Fitting a minibinder to trimethylguanosine synthase

An exposed β-strand poses a particular chemical problem. Its backbone amides and carbonyls can pair with almost any other strand, so a binder must get its specificity from side chains that suit the surrounding surface. At this site on trimethylguanosine synthase, that surface mixes hydrophobic patches with acidic and basic residues. All structures and binding effects described here were inferred by computation, and none was observed in an experiment.

The target sequence: MATPEKKSIVIDAFAGAGGNAIAFAQSTKWKRVYAIEKDPAILECAKHNAKIYGVEDKITWFQGDCFDILKNQLKDLAPYSVIFASPPWGGPGYRSNSVFNLSNMEPYSIETLYSEFSAFTTDMALFLPRTSDLRQLAALAKNGSKVMVMHYCMDGASKALCAYYGDLKFE

The starting binder sequence: KIIYYSIYNADKDDNEIRMIGKIAVDFDTGEVEVLDSNGNKEMAKKLTKAGKEILKTGKVSFPFLFFFFN

The binder's first strand paired with the target strand from Val147 to Cys153. Its first helix and the following loop lay against target Leu134 and Arg135, and its second helix reached target His151, Cys153 and Gly156. A script chose the mutations, applying each set to the baseline, the best design up to that point. Residues numbered up to 70 belong to the binder, and all higher numbers to the target.

Round 1 introduced Ile3Leu, Ala10Lys and Phe62Glu, and predicted binding was stronger. Phe62, in the second helix, had made no steady contact, whereas glutamate formed a salt bridge with target Arg130. In the first strand, Leu3 filled the same hydrophobic patch as isoleucine (Leu134, Val147 and Val149), and Lys10 kept alanine's contacts with Tyr152, Cys153 and Asp155. Ile2 also gained backbone pairing with Val147. The salt bridge was a plausible source of the gain, though it was not tested alone. All three mutations entered the baseline.

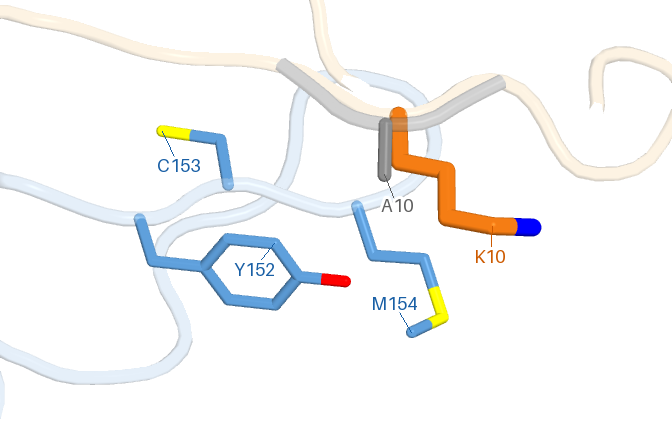
Ala10Lys beside target Tyr152, Cys153 and Met154, with the old side chain gray, the new one orange and target residues blue. The close-ups each come from a single predicted structure, whose polar contacts are dashed; the description keeps to bonds found in a majority of the models.

Round 2 tried Ile2Val, Tyr5Arg, Lys10Met and Lys59Asn, which ranked far worse and were discarded. The binder shifted, and strand pairing loosened at positions 2, 6, 8 and 10. Tyr5 had packed against target Leu134, Val149 and His151 and hydrogen-bonded to the histidine, but arginine only grazed this patch, perhaps because a flexible cation suited it poorly. Asn59 traded lysine's loop contacts at Asn97 to Val99 for hydrogen bonds to the backbone of Arg130 and Ser132.

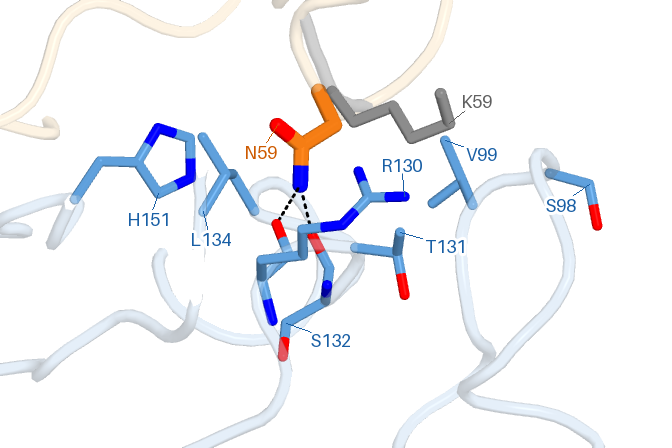
Lys59Asn among target Ser98, Val99, Arg130, Thr131 and Ser132.

In round 3, Tyr4Ser, Lys10Ser and Thr57Phe left predicted binding about the same, so the baseline stayed. The smaller serines gave up packing against target Lys146 and Tyr152, respectively, but preserved the strand pairing. Phe57, in the first helix, kept threonine's backbone hydrogen bond to Arg135. These positions seemed to work mainly through their backbone, which would explain why such different side chains were tolerated.

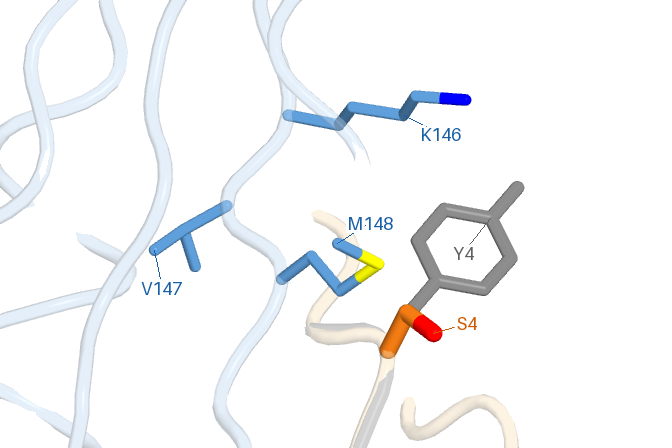
Tyr4Ser next to target Lys146, Val147 and Met148.

Round 4 combined Ser6Ala, Gly58Asp and Leu65Ile, with no clear change in rank, and none was kept. Ala6 stayed paired and touched target Phe170, while Ile65 extended leucine's contact with His151 to Cys153 and Ser158. In the loop, Asp58 formed a salt bridge with Arg135 but also sat near the like charge of Asp133. The backbone bonds from binder Lys56 and Thr57 to Arg135 gave way to one from Leu55. Gains and losses may have cancelled.

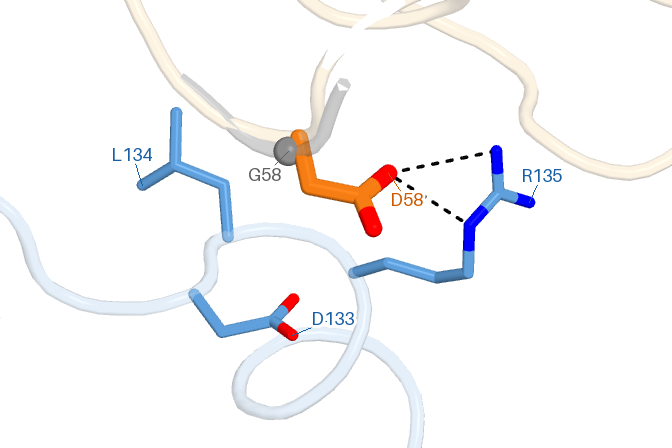
Gly58Asp beside target Asp133, Leu134 and Arg135.

Round 5 made Lys1Val, Lys22His, Phe27Met and Gly58Gln, a set expected to hurt binding and therefore dropped. Val1 packed against target Ala138, but Met27 lost the contact that the aromatic ring had made there. His22, in the second strand, lost a marginal contact with Met148. Gln58 lay against Asp133 and Arg135, and the hydrogen bonds to Arg135 rearranged as they had with aspartate, this time with no salt bridge to offset any cost.

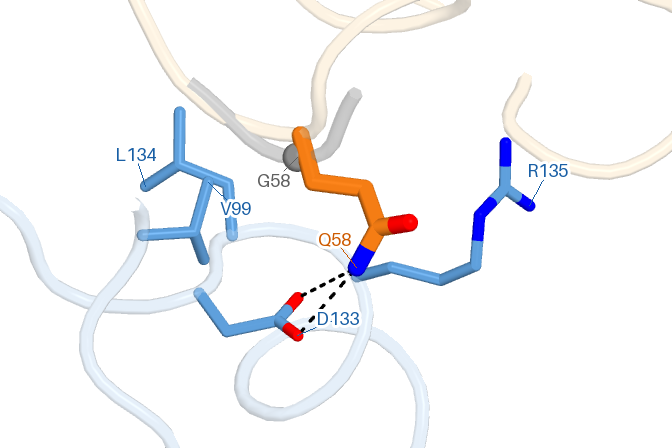
Gly58Gln with target Val99, Asp133, Leu134 and Arg135.

Round 6 brought Ile7Asn, Leu65Tyr and Phe69Ser. Predicted binding was much weaker, and the baseline held. Position 7 had little target contact with either side chain, so the visible losses lay in the second helix. Tyr65 no longer rested on target His151, and Ser69 could not replace phenylalanine's packing against Cys153 and Gly156. This helix probably needed nonpolar side chains to sit closely on the target.

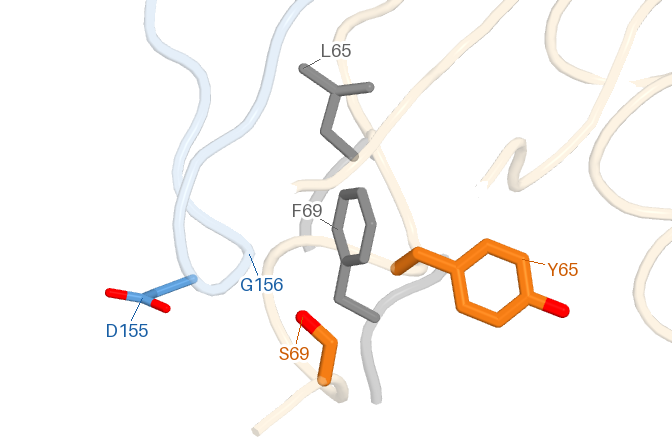
Leu65Tyr and Phe69Ser near target Asp155 and Gly156, with the old binder laid onto the new pose.

With Lys12Val, Phe27Tyr and Glu62Asp, round 7 ranked far worse and was rejected. Val12 kept the loop's backbone bond to target Asp155 and added packing on Met154, and Tyr27 kept phenylalanine's contacts with Arg135 and Ala138. Asp62, however, lost the salt bridge to Arg130. Aspartate has the same charge as glutamate but is one methylene shorter, so reach may have mattered. Packing by binder Leu3 on Val149, Ile17 on Tyr152 and Leu65 on His151 also disappeared.

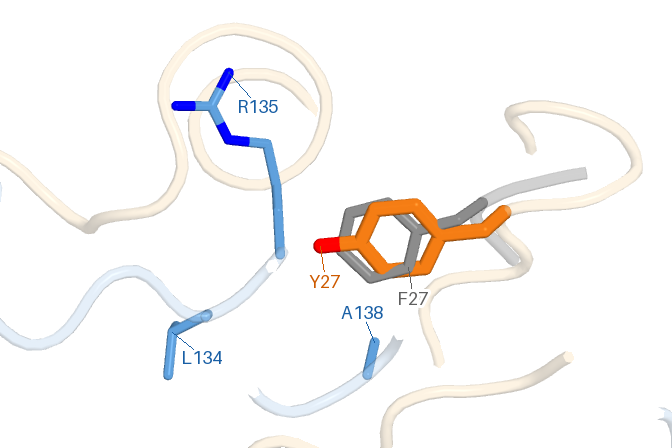
Phe27Tyr against target Leu134, Arg135 and Ala138.

Round 8 changed the first strand with Ser6Thr, Ile7Ala, Asn9Glu and Lys10Ala. The set was expected to hurt considerably and was not retained. Asn9 had packed on target Cys153 and hydrogen-bonded to the backbone of Asp155 and Gly156. Glu9 lost the Cys153 and Gly156 contacts and brought a negative charge close to Asp155, a likely penalty. Ala10 lost its pairing with Asp155 and its packing on Tyr152. Thr6 added contact with Met150, while position 7 remained peripheral.

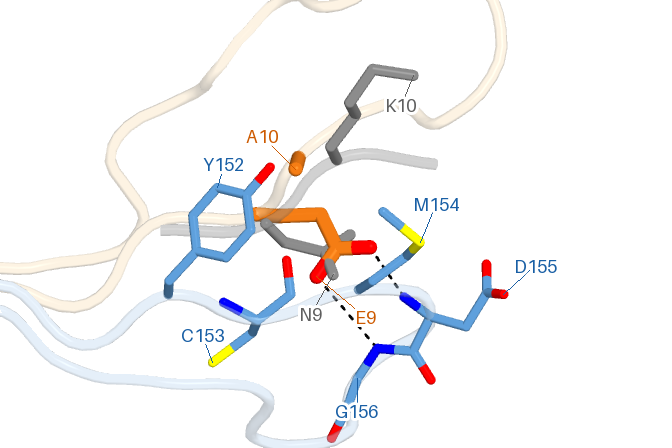
Asn9Glu and Lys10Ala along target Tyr152 to Gly156.

Round 9 introduced Ile17Leu, Lys49Leu, Glu53Gln and Phe69Ile, and the design ranked better. Leu17, in a loop, still packed on target Tyr152, and Ile69 still covered Cys153 and Gly156. Positions 49 and 53, in the first helix, had no steady target contact before or after. Binder Glu62 gained packing on Arg130 and Ser158, and Phe66 on Gly156, although Lys10 and Leu65 each lost some. The second helix may have settled more favorably, but no single mutation could be credited. All four were carried forward.

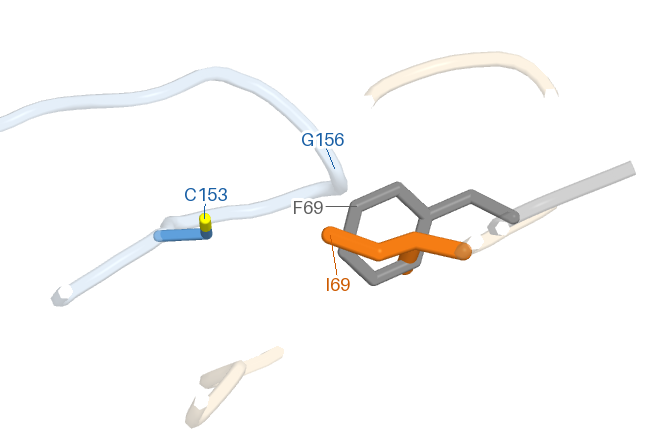
Phe69Ile over target Cys153 and Gly156.

Round 10 tested Tyr5Phe, Ile54Val and Phe66Leu, for which predicted binding was far weaker, leaving the baseline in place. Phe5 occupied the same patch as tyrosine but lacked the hydroxyl needed for the hydrogen bond to target His151. Val54 and Leu66 still touched Leu134 and Gly156, respectively, with smaller side chains. Binder Ile2 lost its pairing and Ile69 its contact with Cys153. Both the missing hydroxyl and the reduced bulk could have contributed.

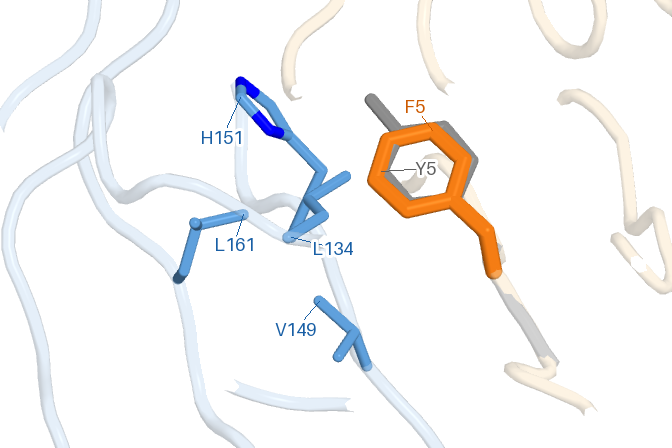
Tyr5Phe among target Leu134, Val149, His151 and Leu161.

Round 11 made the single mutation Phe68Leu, which was expected to help and joined the baseline. Neither side chain at this second-helix position contacted the target steadily, but nearby Leu65 regained its packing on target His151. The benefit could be assigned to this mutation, and it was presumably indirect, perhaps through the way the helix packed within the binder.

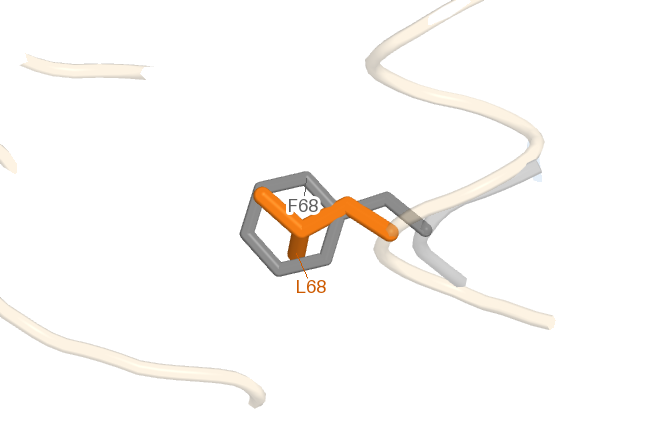
Phe68Leu, with no target residue close enough to be drawn.

In round 12, Ile7Thr, Ile69Trp and Asn70Ala ranked much worse and were set aside. Trp69 touched target Asp155 and Gly156 but left Cys153, suggesting that the indole was too large to sit where isoleucine had. Thr7 stayed peripheral, and the terminal Ala70 lost a faint contact with Gly156. Farther away, binder Ile2 and Ser6 lost hydrogen bonds to the target strand.

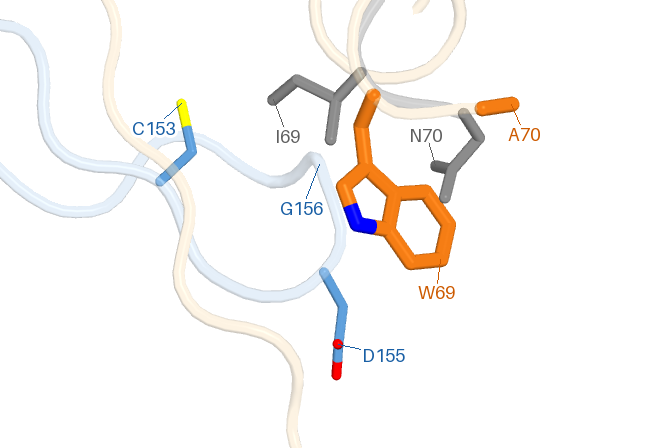
Ile69Trp and Asn70Ala near target Cys153, Asp155 and Gly156.

Round 13 combined Asp11Tyr, Thr57Met and Gly58Glu, and it ranked far worse, so nothing was kept. Previously, Asp11 had lain near target Asp155, while Thr57 and Gly58 had made backbone bonds to Arg135 and Leu134. The variant could not be placed on the target with confidence, so there were no reliable new contacts to explain the result.

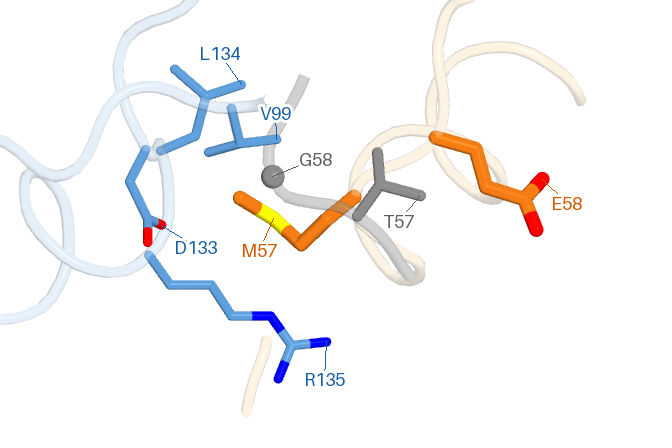
Thr57Met and Gly58Glu with target Val99, Asp133, Leu134 and Arg135.

Round 14 tried Ser6Thr, Lys10Ala and Leu65Phe. Predicted binding was essentially unchanged, and so was the baseline. Thr6 and Ala10 maintained the strand pairing, with threonine again touching target Met150, and Phe65 covered His151, Cys153 and Ser158 as leucine had. Because the first two mutations were tolerated here, suspicion for round 8 moved toward Asn9Glu or Ile7Ala, although the baseline had changed in between.

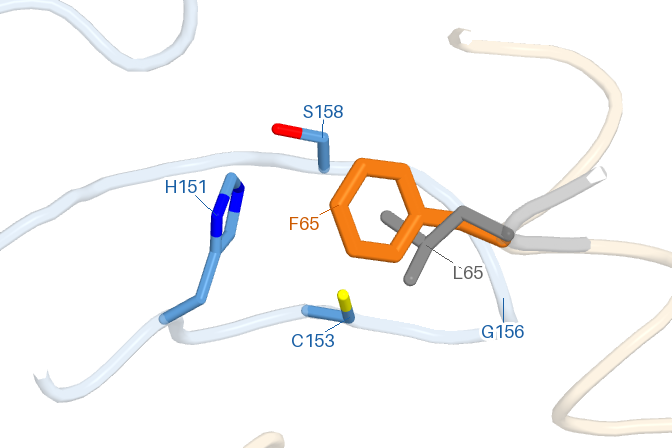
Leu65Phe against target His151, Cys153, Gly156 and Ser158.

Round 15 applied Asn9Glu, Ile69Phe and Asn70Phe, which were expected to hurt substantially and were discarded. Glu9 again lost asparagine's contacts with target Cys153 and Gly156 and sat close to Asp155, and binder Lys10 again lost its pairing there, as position 10 had in round 8. Phe69 kept isoleucine's contacts, and Phe70 only brushed the target. The recurring pattern pointed to the acid at position 9, without isolating it.

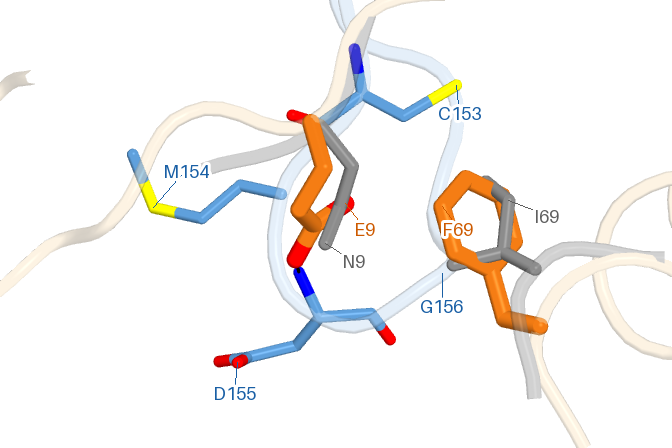
Asn9Glu and Ile69Phe beside target Cys153, Met154, Asp155 and Gly156.

With Lys12Tyr, Leu17Met, Leu55Tyr and Leu65Val, round 16 ranked about level with the baseline, which was retained. Tyr12 kept the backbone bond to target Asp155, Met17 still packed on Tyr152, and Tyr55 remained at the fringe near Arg135. The shorter Val65 only skimmed the surface that leucine had covered, but binder Ile7 now packed on His151 and Cys153, possibly compensating.

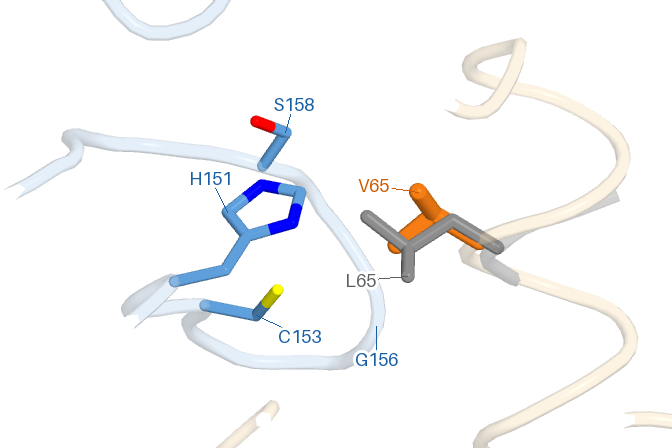
Leu65Val near target His151, Cys153, Gly156 and Ser158.

Round 17 introduced Ile2Leu, Lys12Glu, Lys59Glu and Glu62Ile. Predicted binding was weaker, and the set was dropped. Leu2 preserved the strand pairing, but Glu12 placed another acid near target Asp155, and Glu59 lost lysine's contacts with Asn97 and Ser98. Ile62 exchanged the Arg130 salt bridge for packing on His151 and Ser158, while binder Leu65 lost its own packing there. Any of these charge changes could have contributed.

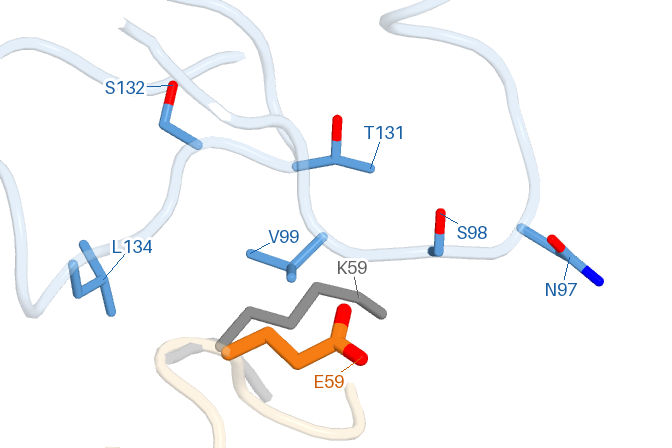
Lys59Glu among target Asn97, Ser98, Val99, Thr131, Ser132 and Leu134.

Round 18 tested Asp11Ser alone, with no appreciable effect on predicted binding, and it was not adopted. Serine removed the like-charge pairing with target Asp155 and made little contact of its own. Repulsion from this loop position therefore seemed to cost little, perhaps because water screened it.

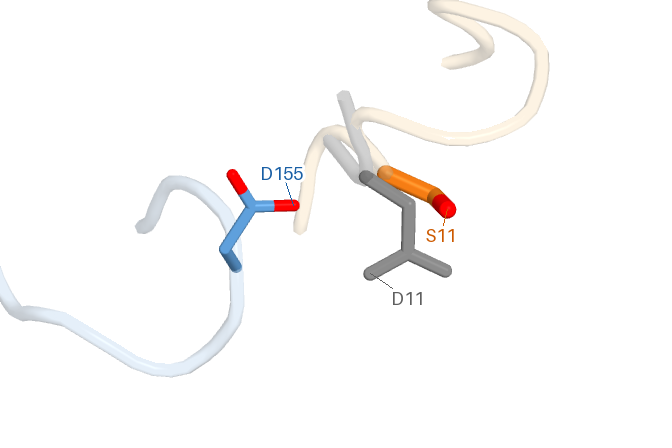
Asp11Ser beside target Asp155.

The best design overall was the baseline reached in round 11. It carried Ile3Leu, Ala10Lys, Ile17Leu, Lys49Leu, Glu53Gln, Phe62Glu, Phe68Leu and Phe69Ile, ranked far better than the start, and had a confidently predicted interface.

Its sequence: KILYYSIYNKDKDDNELRMIGKIAVDFDTGEVEVLDSNGNKEMAKKLTLAGKQILKTGKVSEPFLFFLIN

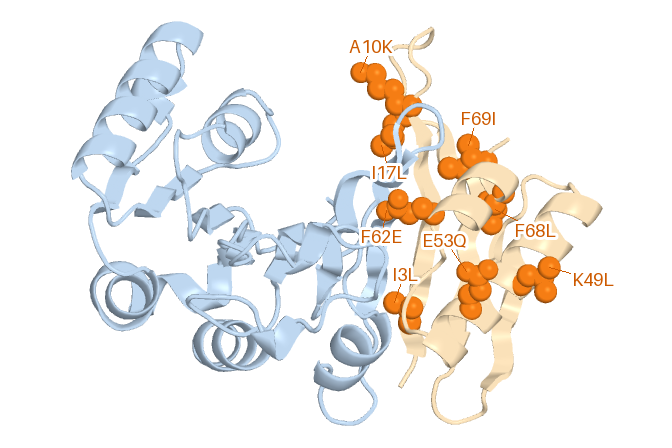
The final complex, with the target pale blue, the binder pale orange and side chains that differ from the start shown as orange spheres.

For this target, the predictions favored a binder strand paired continuously from Val147 to Asp155. Binder positions 4, 6 and 10 supplied backbone bonds and tolerated several side chains. The side chains that appeared to carry the interface were an aliphatic residue at 3 and tyrosine at 5 against target Leu134 and Val149, with the tyrosine also bonding to His151, and a neutral asparagine at 9 against the Asp155 loop. Tyr8, which packed on Met150 and Phe170, was never varied. In the second helix, the predictions favored glutamate at 62 to reach Arg130, nonpolar residues at 65 and 69, and leucine over phenylalanine at 68, away from the target.

The changes to avoid were an acid at 9, loss of tyrosine at 5, a shorter or uncharged residue at 62, tyrosine at 65, and serine or tryptophan at 69. Replacing Gly58 or Lys59 never improved the ranking either. Because all of these came in company with other mutations, they remain inferences about what weakens predicted binding.